Substitutions in a minibinder against a Sutterella wadsworthensis glycosyltransferase

Target glycosyltransferase: MSRSEKRQHLLIEAFAQLQSKFPDWKIEFWGDTSIDSDYIRELKGLIHRLGLERQIRICGQTNTVSAVIARASIFALPSPKEGFPLALCESLAVGVPVVCFRSCPGANHLVRDHENGLLAEDSVDSFALSLETLMQDEALRQQLGRQGIEDMKAYAPEKIWNQWESVLDNVIRQHEPHQP

Starting 76-residue minibinder: SDPDDPDDPLGTLARMQEASFNQKLFLEALRGERTNAEGVAALRAVLRIVRIDLPPGDARRTRLVAAFERAIELVQ

The two are predicted to dock like this:
Amino acid sequence: MSRSEKRQHLLIEAFAQLQSKFPDWKIEFWGDTSIDSDYIRELKGLIHRLGLERQIRICGQTNTVSAVIARASIFALPSPKEGFPLALCESLAVGVPVVCFRSCPGANHLVRDHENGLLAEDSVDSFALSLETLMQDEALRQQLGRQGIEDMKAYAPEKIWNQWESVLDNVIRQHEPHQP
Amino acid sequence: SDPDDPDDPLGTLARMQEASFNQKLFLEALRGERTNAEGVAALRAVLRIVRIDLPPGDARRTRLVAAFERAIELVQ
Repeated sequence: MSRSEKRQHLLIEAFAQLQSKFPDWKIEFWGDTSIDSDYIRELKGLIHRLGLERQIRICGQTNTVSAVIARASIFALPSPKEGFPLALCESLAVGVPVVCFRSCPGANHLVRDHENGLLAEDSVDSFALSLETLMQDEALRQQLGRQGIEDMKAYAPEKIWNQWESVLDNVIRQHEPHQP
Repeated sequence: SDPDDPDDPLGTLARMQEASFNQKLFLEALRGERTNAEGVAALRAVLRIVRIDLPPGDARRTRLVAAFERAIELVQ
């Protein structure tokens, strides 16, 4: 968990706008809490000031991330950028729809707006609106989740290696023999 | 999950996503949209994944390793 890399405070602020409408919804933050202990204290203070302790938990690390994700209804990723977002891939693979920022490289490669998740504009208010859209509509969550499962089939190892073999064959051909 | 464990299904998914992402980077480099060094780095990242994902002695691994190494030589 990291202020500059993951920005968990933005999810807390967005959820604060929704708390009264959705009293049965909860947020769980999973991750290494030892990386930035000052930030963890800041997050706990924010949760307390906003009165969200009953709905938001900082849970620490888990070795069973897939089990945690599989029981969730939404995977929310307020990151400004992602390299290889393992948790996002896991979420799509188990049919849990994603909310992330359209501006987030890495994540915007995998998430297609209104297909397998929602892409928010870069503001707390837009993120809250995307969350609300999914929170109020179970059928939409299920529809996006089913599409996420389908989309992850494109990452079957057989398909990935077939594509790479084609790419490499083309590069080698272009740099070695001349062809009519 | 462990992204380097070949028997971990979630690690396999992460490695395949990484391989797909680096394919995009490499194709962008071929089109001049990224530097040649970025393209070579993408090839090397995926070559590492080949060696994790495919067991030693696998015929596909042998072909892919050779093809990646050749492509790196040609585009450097």

All structures and outcomes here were computed, and none was measured in an assay.

1. The first variant combined Leu10Ser and Ala19Glu in binder helix 1. Leu10 had packed on target Glu90, and Ala19 had formed a backbone hydrogen bond with target Trp164. This was a far poorer predicted binder than the starting design, which remained the incumbent. No reliable pose emerged. Lost nonpolar packing or a charge beside the tryptophan could have been responsible.

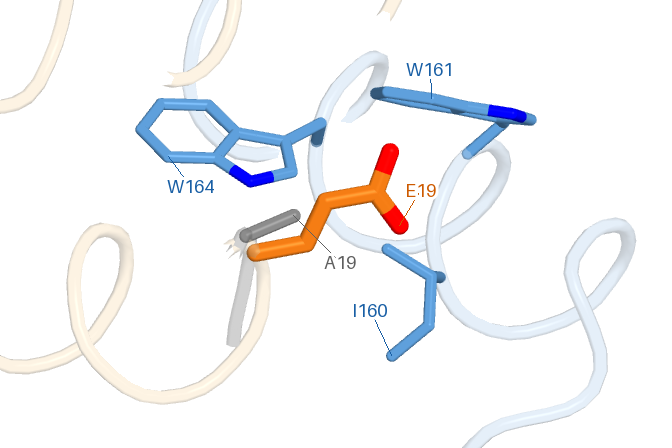
Ala19Glu laid onto the earlier pose near target Ile160, Trp161 and Trp164, with the old side chain gray, the new one orange and target residues blue. In every panel, a dashed line is a polar contact in that particular model; the description keeps to bonds found in a majority of the models.

2. Ala14Leu and Glu18Leu replaced helix 1 residues that lay against target Leu86 and Phe84, respectively. Predicted binding was about the same, and neither was kept. Leu14 reached target Leu86, Cys89 and Glu90, while Leu18 stayed on Phe84. There seemed to be room for the leucines, but no net benefit.

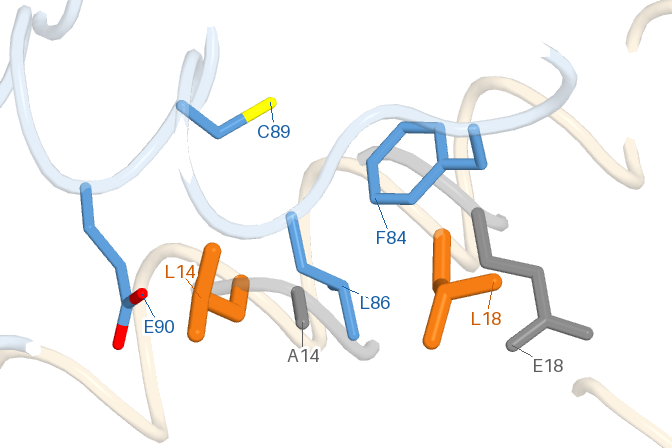
Ala14Leu and Glu18Leu with target Phe84, Leu86, Cys89 and Glu90.

3. Gln17Asp was paired with Leu30Asn in helix 1. Gln17 had packed among target Phe84, Cys89, Leu110 and Tyr155, while Leu30 only grazed target Val171. The pair gave a far poorer predicted binder, without a dependable pose, and was discarded. Burying a carboxylate among mostly nonpolar side chains was a plausible cause, though Asn30 may have contributed.

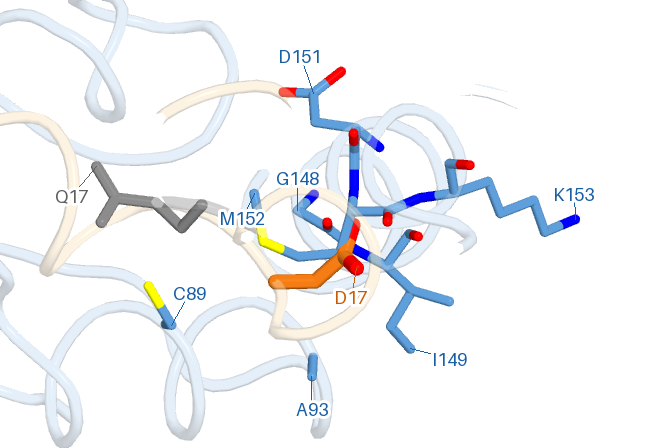
Gln17Asp laid onto the earlier pose near target Cys89, Ala93 and Met152.

4. Ala71Gly removed a helix 3 methyl group that lightly touched target Leu168 and Val171. The variant was neither a better nor a poorer predicted binder, so the incumbent stood. Gly71 made no consistent target contact, suggesting that the methyl had added little.

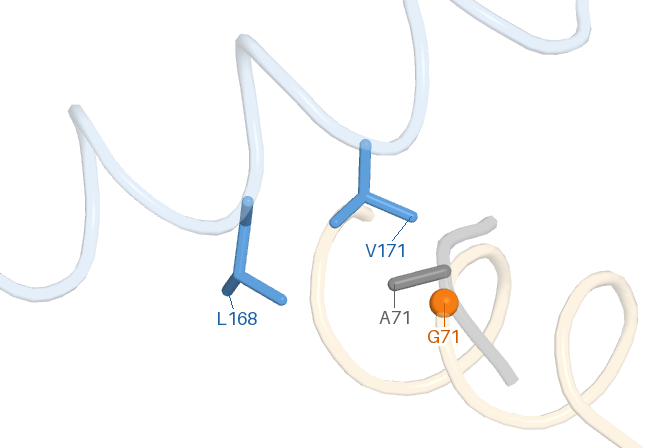
Ala71Gly with target Leu168 and Val171.

5. Gln17Ala shortened the side chain lying among target Phe84, Cys89, Leu110 and Tyr155. This variant was a better predicted binder and became the incumbent. Ala17 retained the two aromatic partners, and binder Leu10 gained packing on target Val94, although binder Leu74 lost target Glu176. A small nonpolar residue probably fitted here without the cost of burying a polar group.

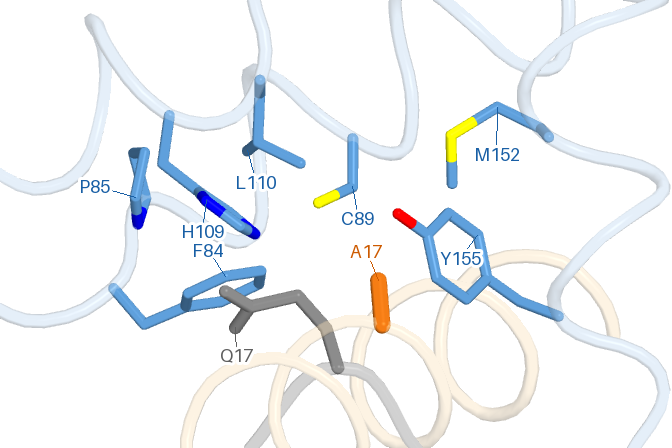
Gln17Ala with target Phe84, Cys89, Leu110 and Tyr155.

6. Glu18Gln and Asn22Leu came together in helix 1, where Glu18 packed on target Phe84 and Asn22 brushed target Trp164. The result was a better predicted binder, and both were carried forward. Gln18 packed on target Leu86 as well as Phe84, while Leu22 still hardly touched Trp164. Removing a charge beside nonpolar residues may have helped, as may leucine's preference for helices, but the effects were not separated.

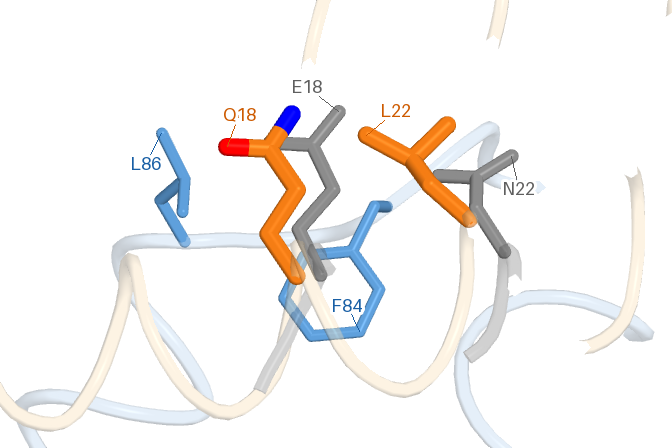
The Glu18Gln and Asn22Leu variant with target Phe84 and Leu86.

7. Leu13Val and Met16Tyr altered helix 1 residues that rested on target Met152 and on target Tyr155, Pro157, Ile160 and Trp161, respectively. A poorer predicted binder resulted, and the incumbent stayed. Val13 added target Ala93, but Tyr16 held only Pro157 and Trp161. A rigid ring may have followed this surface less well than flexible methionine, though valine's low helix propensity could also have mattered.

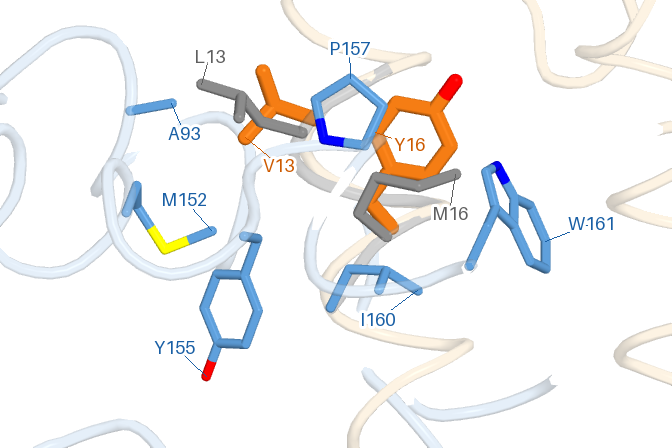
Met16Tyr and Leu13Val with target Ala93, Met152, Tyr155, Pro157, Ile160 and Trp161.

8. Asp2Glu changed a loop residue in marginal contact with target Asn63, and Gln23Asp a helix 1 residue packed on target Trp164 and Val167. The variant was a poorer predicted binder and was dropped. Glu2 found no stable partner, and Asp23 lost Val167. The short, charged aspartate probably covered this nonpolar patch less well, although it was not tested alone.

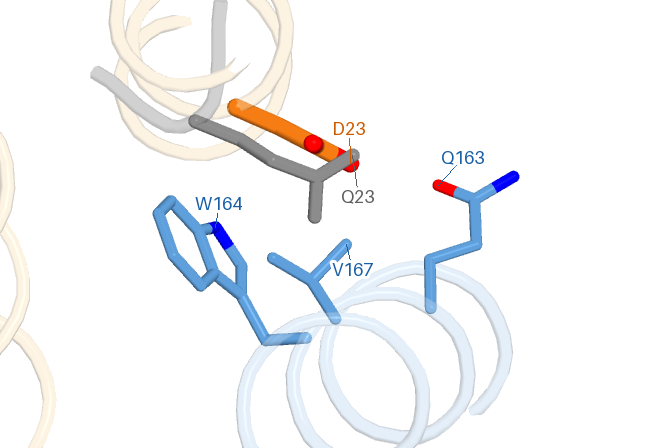
Gln23Asp with target Gln163, Trp164 and Val167.

9. Asp8Ser replaced a loop residue whose negative charge sat close to target Glu90. Predicted binding was essentially unchanged, and Asp8 was retained. Ser8 formed a hydrogen bond with target Ser66. Neither that bond nor relief of the repulsion seemed to count for much, perhaps because the loop was flexible.

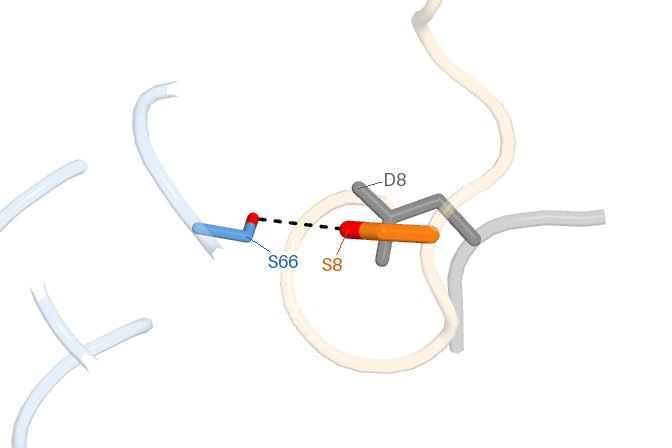
Asp8Ser with target Ser66.

10. Val46Asp in helix 2 was combined with Leu54Phe in the following loop. Val46 had packed on target Trp161 and Trp164, and Leu54 on Trp161. Together they made a poorer predicted binder, and neither was adopted. Both positions kept their partners, and Asp46 added a hydrogen bond to Trp164, but binder Arg60 lost its packing on Trp161. The bond may not have repaid burying a charge, or Phe54 may have crowded its neighbours.

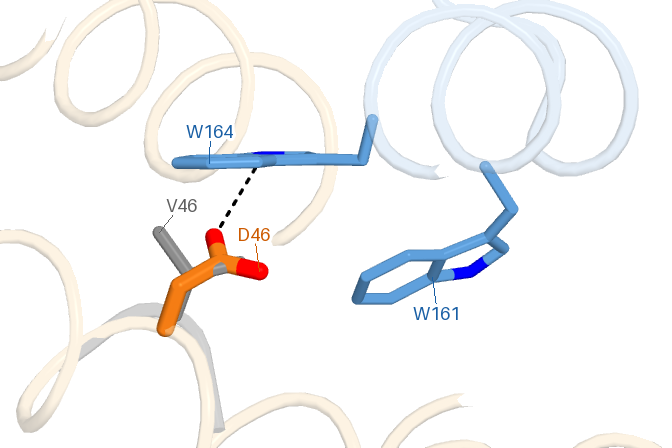
Val46Asp with target Trp161 and Trp164.

11. Phe21Pro and Leu30Tyr changed helix 1, where Phe21 lay on target Phe84 and Leu30 skimmed target Val171. This was a far poorer predicted binder, leaving the incumbent in place. Tyr30 packed on target Val171 and His175 and hydrogen-bonded to Gln174 and His175. Pro21 touched target His109 instead of Phe84, and binder Leu10 lost target Ala93 and Val94. Proline probably distorted the helix, masking any value in the tyrosine.

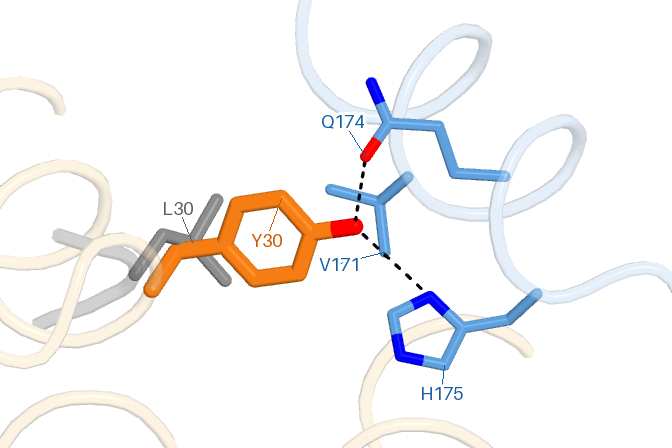
Leu30Tyr with target Val171, Gln174 and His175, the old binder laid onto the new pose.

12. Ala14Ser added a hydroxyl to a residue in light contact with target Phe84, Leu86, Cys89 and Glu90. The variant proved a poorer predicted binder and was set aside. Ser14 packed on Leu86 and hydrogen-bonded to its backbone, while binder Leu10 lost target Ala93. Since leucine had been tolerated here in variant 2, polarity or weaker helix formation was a likelier problem than size.

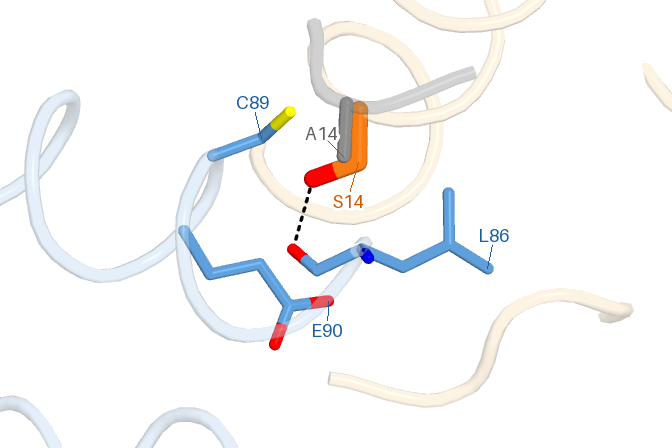
Ala14Ser with target Leu86, Cys89 and Glu90.

13. Leu22Ala trimmed a side chain that only just reached target Trp164. The incumbent kept its leucine, as this was a poorer predicted binder. Ala22 touched Trp164 just as faintly, so the contacts did not explain the result. Leucine may have supported the binder's own fold.

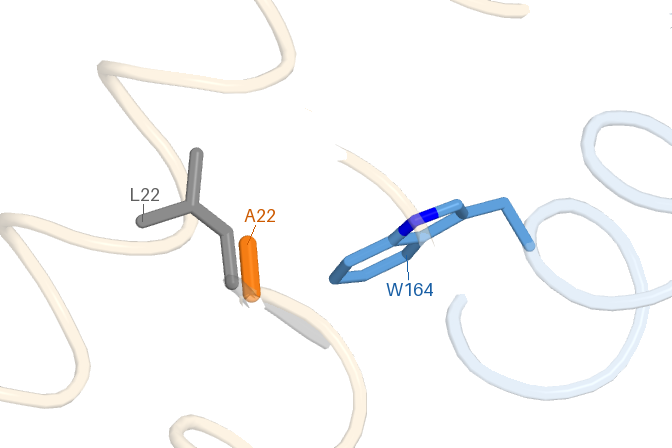
Leu22Ala with target Trp164.

14. Arg60Ala and Leu74Glu were made in helix 3. Arg60 had formed salt bridges with target Glu158 and Glu165, hydrogen-bonded to Asn162 and packed on Trp161; Leu74 had lain on target Ile172 and His175. The variant was a poorer predicted binder and went no further. Ala60 had no lasting target contact, and Glu74 kept only His175. Losing the arginine's network seemed the likelier cause, though reduced packing at 74 could have shared in it.

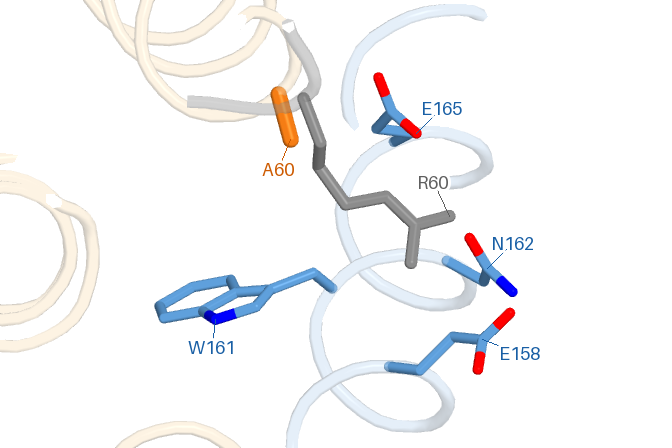
Arg60Ala with target Glu158, Trp161, Asn162 and Glu165.

15. Phe68Tyr added a hydroxyl to the helix 3 ring packed on target Trp164 and Leu168. It made a comparable predicted binder and was not taken up. Tyr68 kept both partners, suggesting that the ring did the work and the hydroxyl was merely accommodated.

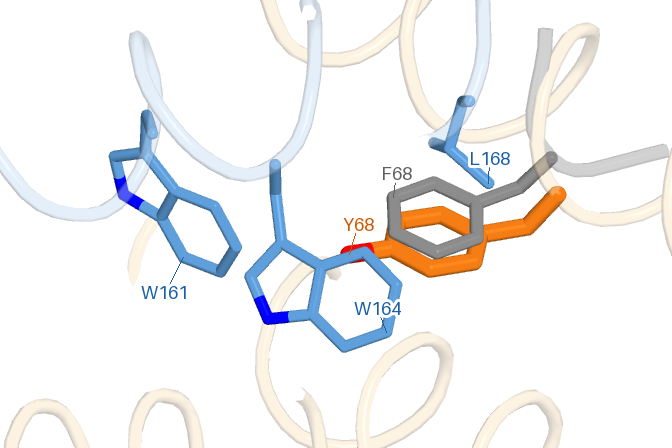
Phe68Tyr with target Trp161, Trp164 and Leu168.

16. Ala67Gly and Ala71Ile shifted bulk along helix 3. Ala67 had packed on target Leu168, while Ala71 grazed target Leu168, Val171 and Ile172. The outcome was a poorer predicted binder, so both alanines stayed. Ile71 packed against the residues Ala71 had grazed, but Gly67 loosened its contact with Leu168, and binder Leu74 lost Ile172. Glycine may have weakened the helix, or isoleucine may have displaced it.

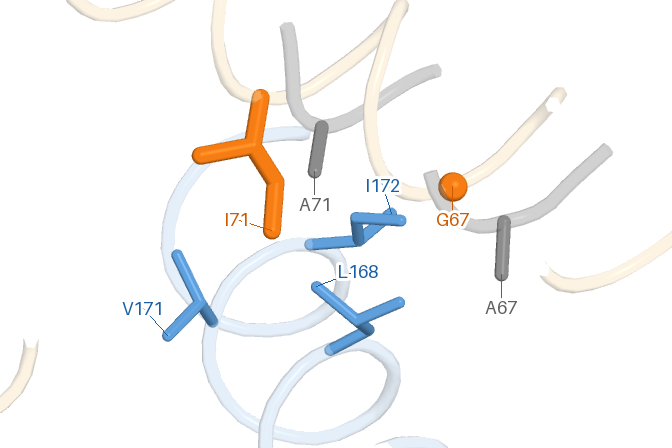
Ala71Ile and Ala67Gly with target Leu168, Val171 and Ile172.

17. Leu10Ile reshaped the helix 1 side chain that packed on target Ser66, Ala93 and Val94. This variant was a better predicted binder and replaced the incumbent. Ile10 kept those partners and added target Glu90, while binder Ala14 gained packing on target Cys89. Branching nearer the backbone probably fitted this surface more closely while preserving its nonpolar cover.

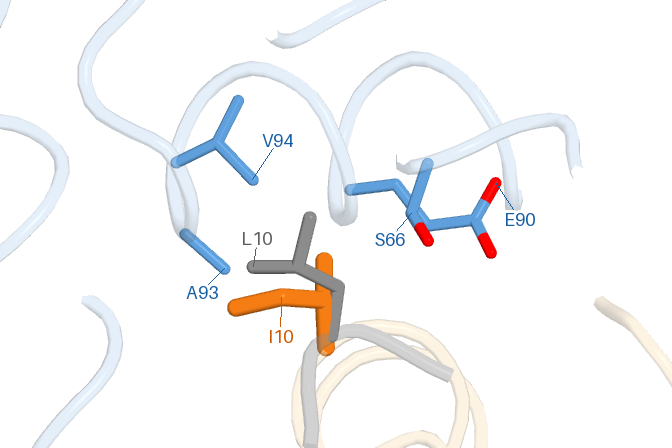
Leu10Ile with target Ser66, Glu90, Ala93 and Val94.

Variant 17 was the best design overall, carrying Leu10Ile, Gln17Ala, Glu18Gln and Asn22Leu. It was a far better predicted binder than the start, with a confidently modelled interface.

Final sequence: SDPDDPDDPIGTLARMAQASFLQKLFLEALRGERTNAEGVAALRAVLRIVRIDLPPGDARRTRLVAAFERAIELVQ

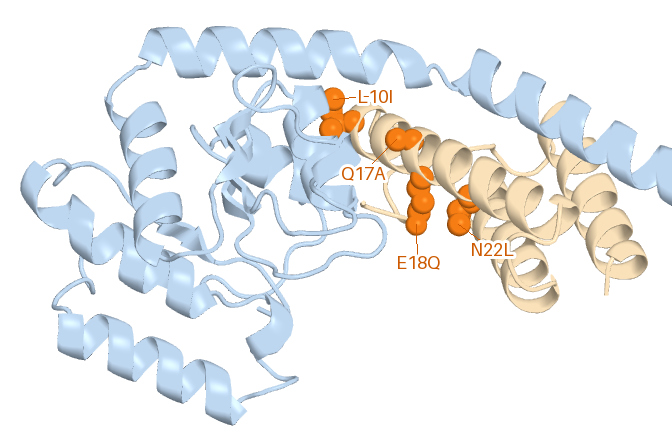
The final complex, with the target pale blue, the binder pale orange and side chains differing from the start as orange spheres.

The predictions favored a largely nonpolar face against this target. In binder helix 1, that meant isoleucine at 10 against target Ala93 and Val94, a nonpolar residue at 14, and alanine at 17 against target Phe84 and Tyr155. Leucine outperformed alanine at 22 despite little target contact. Support for neutral Gln18, flexible Met16, Gln23 and aromatic Phe21 came only from paired substitutions.

Target Trp161, Trp164 and Leu168 were covered by the binder's Val46, Leu54 and an aromatic ring at 68, together with Phe26, Leu43, Ile49, Val50 and Leu64, which were never varied. Beside them, binder Arg60 supplied a positive charge for target Glu158 and Glu165.

The predictions disfavored variants that put acidic residues against nonpolar patches, at binder positions 17, 19, 23, 46 and 74, or proline within helix 1, although each came with a second substitution. New hydrogen bonds at 8, 14, 30 and 46 never came with better predicted binding, whereas modest changes in shape and polarity at 10 and 17 did.